A helical minibinder for a bacterial cupredoxin-like protein

The binder covers a face of the target built from beta strands and edged by loops, where small polar and nonpolar side chains lie among charged ones. The target is a bacterial EfeO-type cupredoxin-like domain-containing protein, possibly a single domain of it, and the binder is a helical design of 82 residues.

Target sequence: MRGRSAAAGLLVASVLAAGCGAEEFPNDPRPPAPLELSAKVDDRKVTVVPDEVGAGLATFTISNQSRVEVELAFDGPSDIRTDVIPAGGVGAIQFELEPGTYEIEAGVPTIADGAMTVGPERPSASNELLLP

Starting binder sequence: GENLSKKELKRRFKNRLEFFKLLLEIMERAIETQGIESALAWYEFGLDFIENMKEEGMDEKTLKRLRNQLEKIKKKIKRLEQ

Predicted complex (target, then binder):
Amino acid sequence: MRGRSAAAGLLVASVLAAGCGAEEFPNDPRPPAPLELSAKVDDRKVTVVPDEVGAGLATFTISNQSRVEVELAFDGPSDIRTDVIPAGGVGAIQFELEPGTYEIEAGVPTIADGAMTVGPERPSASNELLLP
Amino acid sequence: GENLSKKELKRRFKNRLEFFKLLLEIMERAIETQGIESALAWYEFGLDFIENMKEEGMDEKTLKRLRNQLEKIKKKIKRLEQ
């Protein structure tokens, strides 16, 4: 049994492809669903989850658990700011995350900034559940 | 203001509980869509969220219920790691 069974048969004739969708549904694929993230602001710091993600459209839901109103500023490859979020309130924002590092600032000296790292754009989710 | 009225405090607790429900929904999706490391980060975020509610005076019976809900998430994550 000489172990040389490179049985990697993979054969991928992938060459065809010229998909000929005669009467397809609308041709423009919808954008992928936004990545969902959350942040919370307490009296000490801003925390974001997850803090390492891929680039692309993202939705943040934000809980302001501090004693003061805040506007969260995402400062990095782009500069985006929420509306005012009342003390004890909830906010949200959607925007395109670009690769790089964002600092997430409440703009209050006693509240430490949060941070997140954005990597390369996420792959399409359409085929993740297919075979390995 | 200086002292939170009973009405305002009740509103804040309601907002916390509603936000936590949203977090649980996102965590269930994150297990399927964001991968295990992200799911664990969400779990830790949820624990910290509960600790903030404890510091704000949420009752222990409610806190225990929320922790049990997070434990179900953690068990699901562990099954996927195996």

The binder meets this face with helices 1 and 2. Every structure and binding effect described here is computed rather than measured, however reasonable it seems. Each variant is made from the best design so far, called the reference, and compared with it. All substitutions are in the binder, and the starting design is the first reference.

1. What happens with R29→Y and Q34→N, both in helix 1? Prediction: The variant ranks far lower. In the reference, binder R29 forms a salt bridge with target E36, while Q34 rests against target L35 and hydrogen-bonds to the E36 backbone. Tyrosine lacks the charge and asparagine has a shorter reach, so either could loosen this attachment. The variant has no reliable modelled position from which to read new contacts.

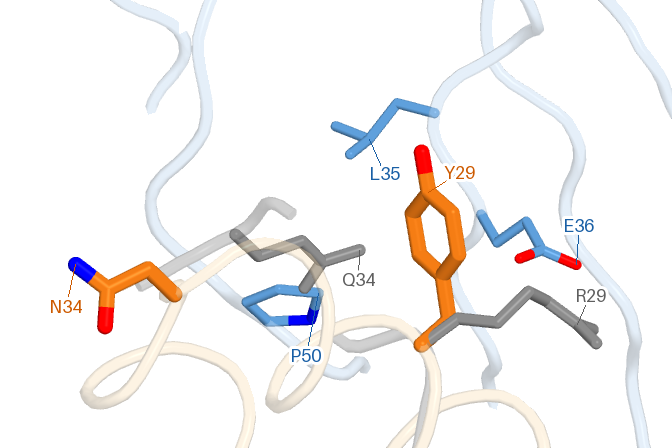
R29→Y and Q34→N overlaid on the reference pose near target L35, E36 and P50, with old side chains gray, new ones orange and target residues blue. Only one of the repeated predictions is pictured each time, with dashes for its possible hydrogen bonds; the description keeps to bonds found in a majority of the models.

2. How does the design respond to L23→W in helix 1 and W42→L in helix 2? Prediction: It is much less likely to bind, by the model, which cannot place it with confidence. Binder W42 normally lies against target L37, S38, V49 and P50, whereas L23 only grazes target S38. Leucine may cover the patch poorly, or the new tryptophan may crowd the interface; the pair does not separate these explanations.

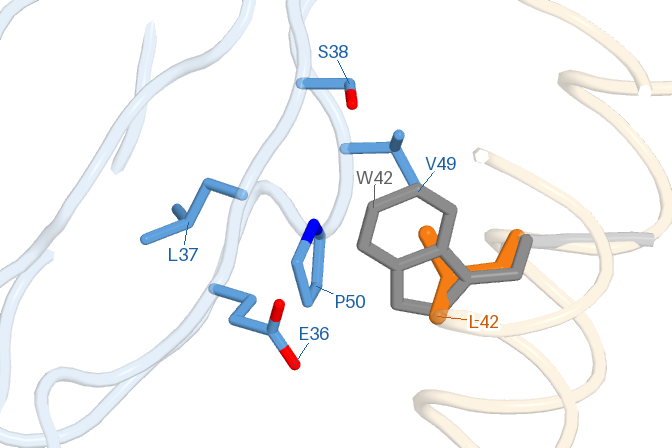
W42→L overlaid on the reference pose beside target L37, S38, V49 and P50.

3. What follows from L40→Y and W42→Q in helix 2? Prediction: The ranking is about the same, so the reference stays. Binder position 40 has no lasting target contact with either residue. Q42 trades the ring's packing for hydrogen bonds to target S38 and the E36 backbone, which may compensate. Elsewhere, binder R12 gains hydrogen bonds to the backbone of target Q65 and S66, and R29 packs against E36, while binder S38 and D48 lose packing against target P50 and K40, respectively.

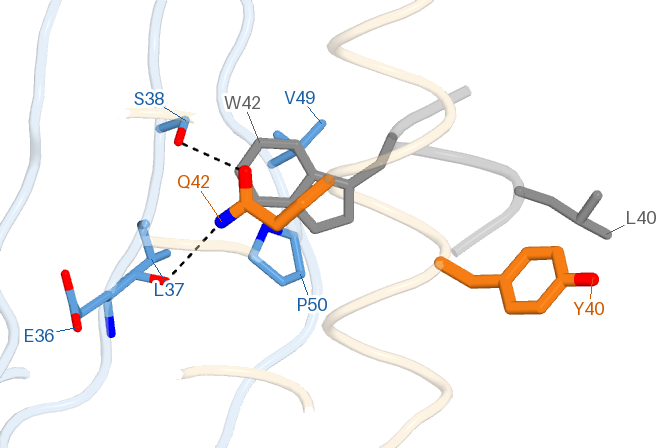
W42→Q and L40→Y, shown with target E36, L37, S38, V49 and P50.

4. What is the effect of R29→H in helix 1 with E56→Y in helix 2? Prediction: A far weaker binder is expected, with no dependable bound arrangement. Histidine is shorter than arginine and mostly neutral, making it a poor salt-bridge partner for target E36. Binder E56 only brushes target Q65, so position 29 is the likelier cause, though it is not isolated.

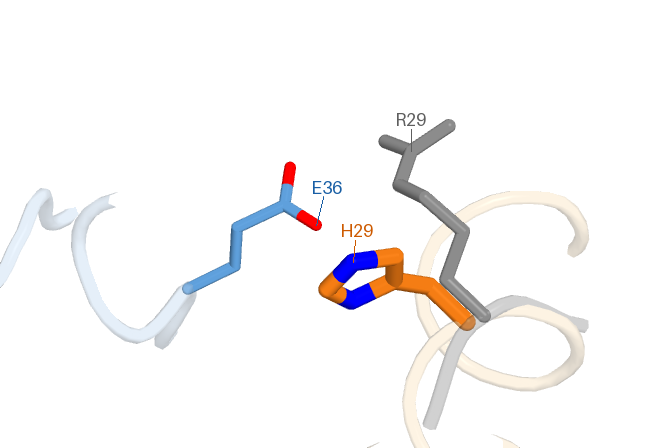
R29→H overlaid on the reference pose beside target E36.

5. How do F45→G and E55→D in helix 2 fare? Prediction: They greatly destabilize the modelled complex, leaving its geometry uncertain. Binder F45 spans target S38, A39, K40, T47 and V49, and E55 forms a salt bridge with target R44. Glycine removes the whole ring and tends to weaken helices, while aspartate keeps the charge but shortens its reach. Both substitutions may contribute.

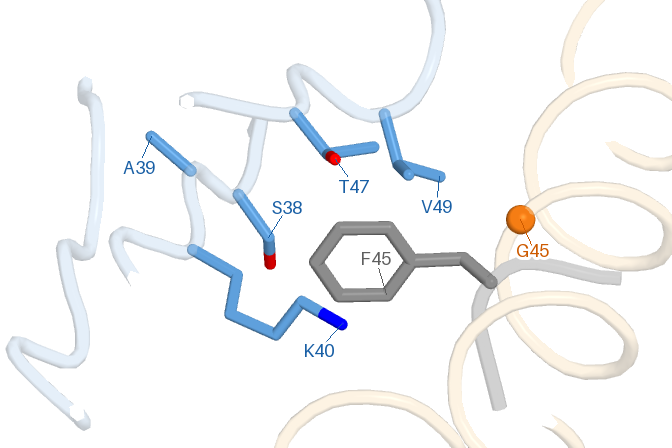
F45→G with target S38, A39, K40, T47 and V49.

6. What comes of F19→L in helix 1 and E55→L in helix 2? Prediction: This variant ranks much lower, and its new contacts cannot be trusted. Binder F19 sits against target T61, I62, S63 and V90. Leucine is also hydrophobic, but may lack the broad, flat surface needed there. The other substitution removes the charge that pairs with target R44.

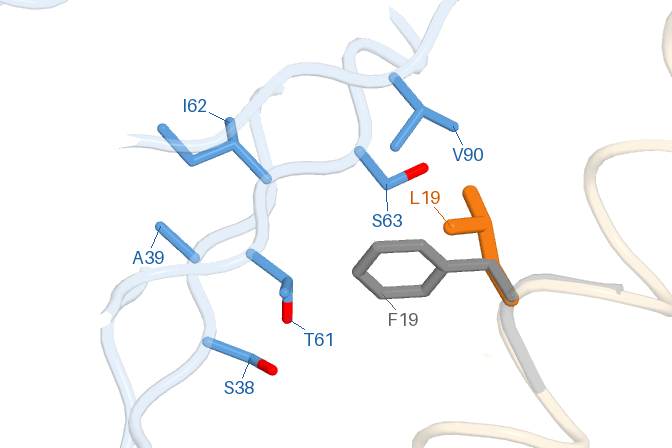
F19→L overlaid on the reference pose near target T61, I62, S63 and V90.

7. What happens with L4→F in the opening loop and L80→A in helix 3? Prediction: The variant is more likely to bind, by the model, and becomes the reference. Binder L4 has no stable target contact, but F4 lies against target R67, and aromatic rings often pair well with arginine. Binder R12 also gains hydrogen bonds to the backbone of target Q65 and S66. Position 80 makes no steady contact before or after. The added grip on this target loop is a plausible explanation, although neither substitution is tested alone. Both carry forward.

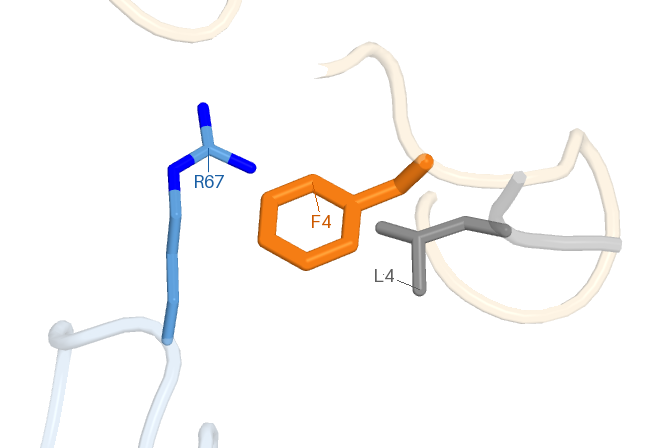
L4→F beside target R67.

8. Where do R16→D in helix 1 and L40→W in helix 2 leave the design? Prediction: It is expected to be a stronger binder, and both substitutions join the reference. Binder R16 packs against target Q65, whereas the shorter D16 only skims S63 and Q65. Binder F49 gains packing against target K40 and a hydrogen bond from its own backbone to Q65, so removing the long arginine may let neighbors settle closer. Position 40 still has no persistent contact, and any role for W40 is unexplained.

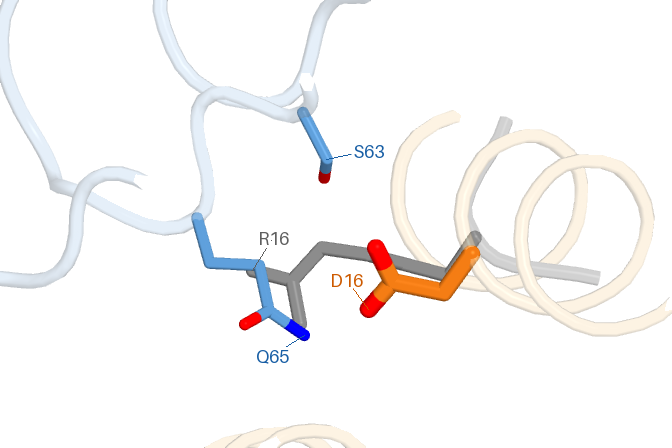
R16→D with target S63 and Q65.

9. What results from F19→T in helix 1 and Q82→S at the chain's end? Prediction: The pair is predicted to destabilize the complex severely, and no clear binding position emerges. Binder Q82 has no regular contact with the target, so suspicion falls on position 19. Small, branched threonine probably cannot cover target T61, I62, S63 and V90 as the ring does, and it is less suited to a helix.

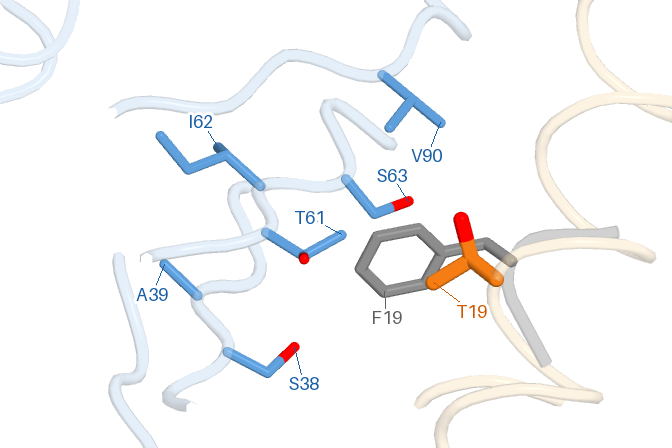
F19→T with target T61, I62, S63 and V90.

10. How does F19→N in helix 1 combine with W42→F in helix 2? Prediction: The model finds binding far less likely and gives no trustworthy placement. Asparagine puts a short polar group where binder F19 covers the patch around target I62 and V90. Phenylalanine offers a smaller ring than W42 for the patch around target V49 and P50. The result fits the other F19 replacements, but position 42 may share responsibility.

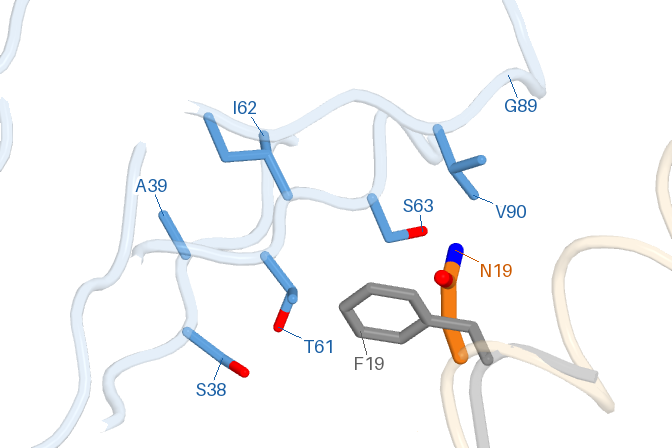
F19→N overlaid on the reference pose near target T61, I62, S63 and V90.

11. What do E2→K in the opening loop and R12→V in helix 1 do? Prediction: Expected binding is essentially unchanged, and neither is kept. Binder position 2 just grazes target R67 with either charge. V12 keeps the packing against target G88 but loses arginine's hydrogen bonds to the Q65 and S66 backbone. Binder R11 also loses its bond to the backbone of target A87, while F4 gains packing there. These hydrogen bonds appear dispensable, or the new packing offsets them.

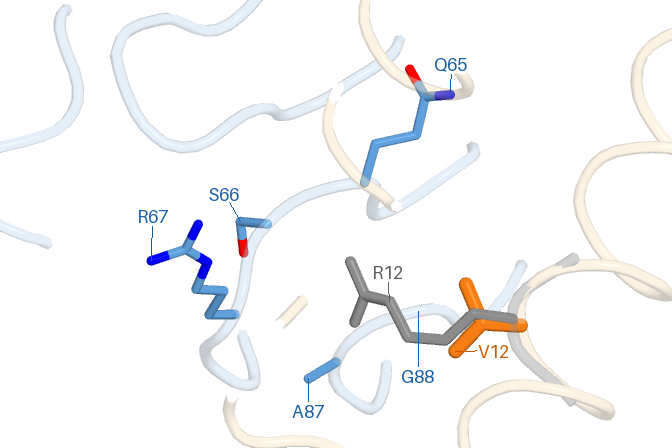
R12→V with target Q65, S66, R67, A87 and G88.

12. What about E25→L in helix 1 and F45→P in helix 2? Prediction: The variant ranks far below the reference, with its placement unresolved. Binder E25 makes no consistent target contact. Proline removes the F45 ring from the strands around target A39 and T47 and can also kink the helix. As with glycine, lost packing and a disturbed backbone cannot be told apart.

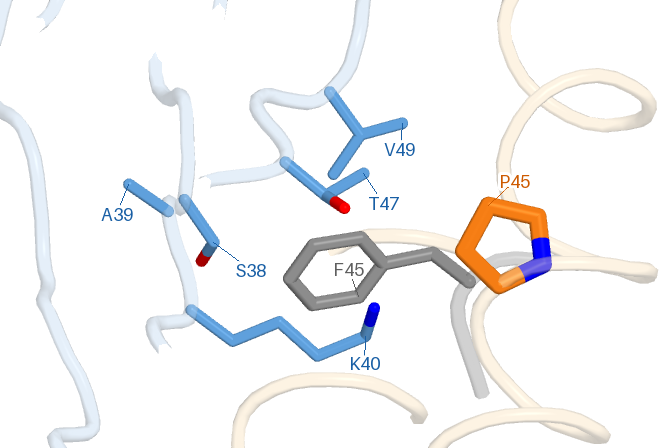
F45→P overlaid on the reference pose near target S38, A39, K40, T47 and V49.

13. How does the complex respond to F19→M in helix 1 and F49→E in helix 2? Prediction: It is expected to be much less stable, and its structure becomes uncertain. Flexible methionine may not reproduce the fit of binder F19 against target T61, I62, S63 and V90. Glutamate meanwhile replaces a ring lying against target K40, S63 and Q65 with a charge that is costly to bury. Either loss could matter.

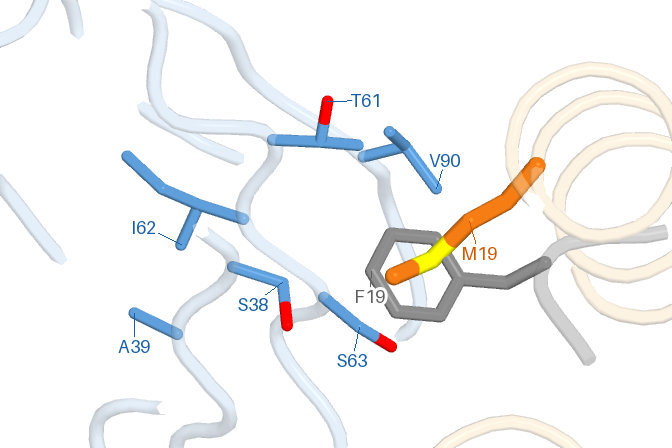
F19→M with target T61, I62, S63 and V90.

14. What is the outcome of S38→A and W42→Q in helix 2? Prediction: The variant ranks about level with the reference, which stays. Binder A38 retains only a light touch on target P50, and Q42 again exchanges ring packing for a hydrogen bond to target S38. Binder L22 loses its packing against target T61, and F49 loses its K40 packing and its backbone bond to Q65. Glutamine's second neutral result suggests that position 42 can work through polar contact too.

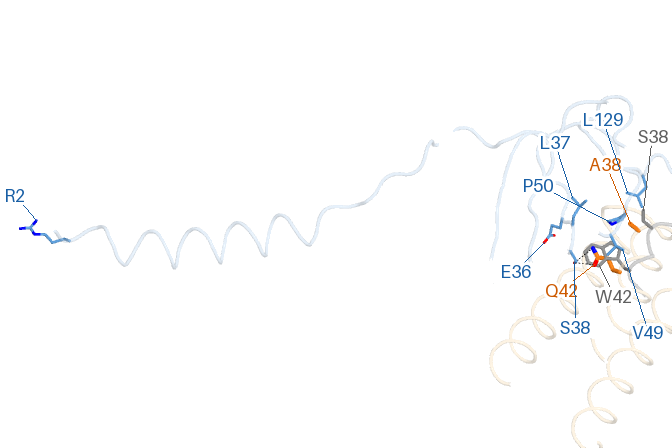
Binder W42→Q and S38→A with target E36, L37, S38, V49 and P50.

15. What follows from E37→M and N52→D in helix 2? Prediction: A weaker binder is expected. Binder position 37 has no steady contact either way. N52 packs against and hydrogen-bonds to target D42 and Q65, whereas D52 forms a salt bridge with target K40 but sits near the negative D42. The binder shifts, and its D48 leaves both its salt bridge with K40 and its own proximity to D42. The new bridge thus seems merely to replace an old one, at the cost of the amide's contacts.

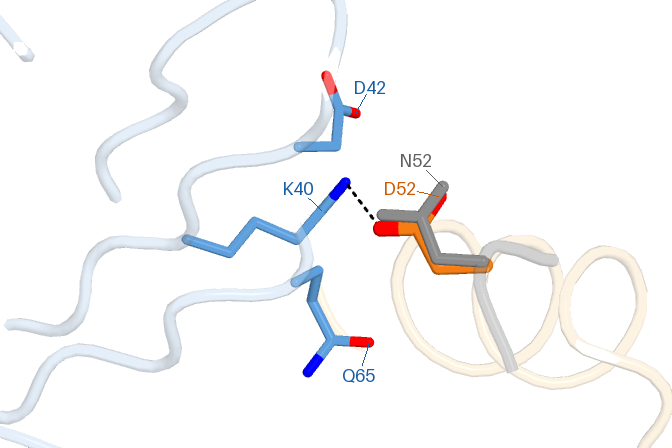
N52→D with target K40, D42 and Q65.

16. How do R29→A in helix 1 and N52→L in helix 2 affect the design? Prediction: It ranks much lower, without a credible bound arrangement. Alanine cannot form the salt bridge to target E36, and leucine, although near asparagine in size, has no side-chain groups to hydrogen-bond to target D42 and Q65. Losing a polar attachment on each helix probably explains the drop.

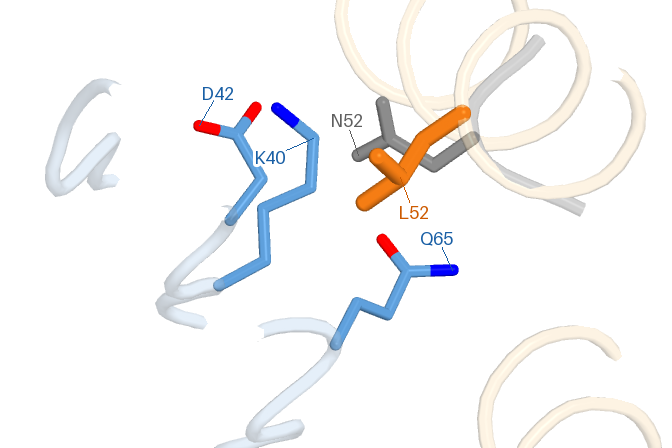
N52→L overlaid on the reference pose near target K40, D42 and Q65.

17. What happens with E25→F in helix 1 and A80→K in helix 3? Prediction: Binding is about as likely as before, by the model, and the reference is retained. Binder position 25 has no sustained target contact with either residue. A80 lightly brushes target L131 and P132, and K80 has no steady contact, so there seems to be little at stake.

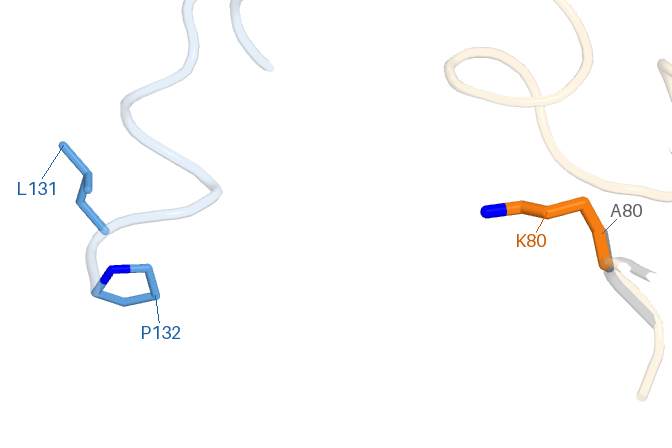
A80→K with target L131 and P132.

The best design overall is variant 8, which carries L4→F, R16→D, L40→W and L80→A. It ranks far higher than the starting design, and its interface is predicted with confidence.

Final binder sequence: GENFSKKELKRRFKNDLEFFKLLLEIMERAIETQGIESAWAWYEFGLDFIENMKEEGMDEKTLKRLRNQLEKIKKKIKRAEQ

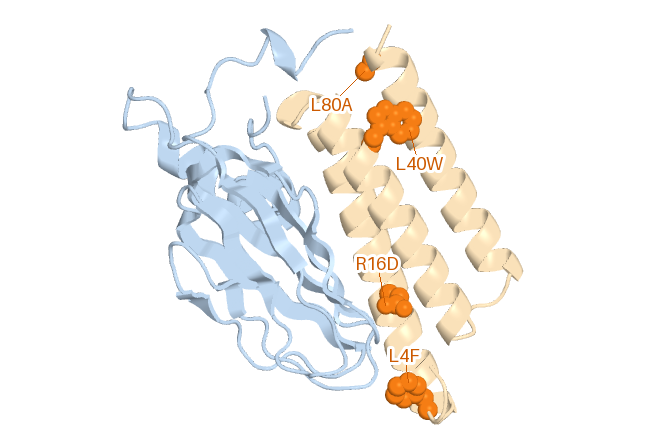
The whole final complex, with the target pale blue, the binder pale orange and side chains that differ from the start as orange spheres.

The predictions favor a binder that lays aromatic rings across the target's strands: F19 against target T61, I62, S63 and V90, F45 against S38, A39, K40, T47 and V49, and F49 against K40, S63 and Q65. Around these, they favor a long positive side chain at binder position 29 for target E36 and a neutral amide at 52 for target D42 and Q65, with binder D48 paired to target K40. A ring at binder position 4 beside target R67 and a short side chain at 16 each accompany a gain. Because substitutions come in pairs, these individual roles remain inferences.

There appears to be more freedom at binder position 42, where either tryptophan packing or glutamine hydrogen bonding serves, and at positions 2, 12, 38, 40 and 80. The predictions argue against nonaromatic replacements for F19, even hydrophobic ones, against glycine or proline at 45, against removing the charge at 29, and against exchanging the amide at 52 for an acid or a hydrocarbon next to target D42.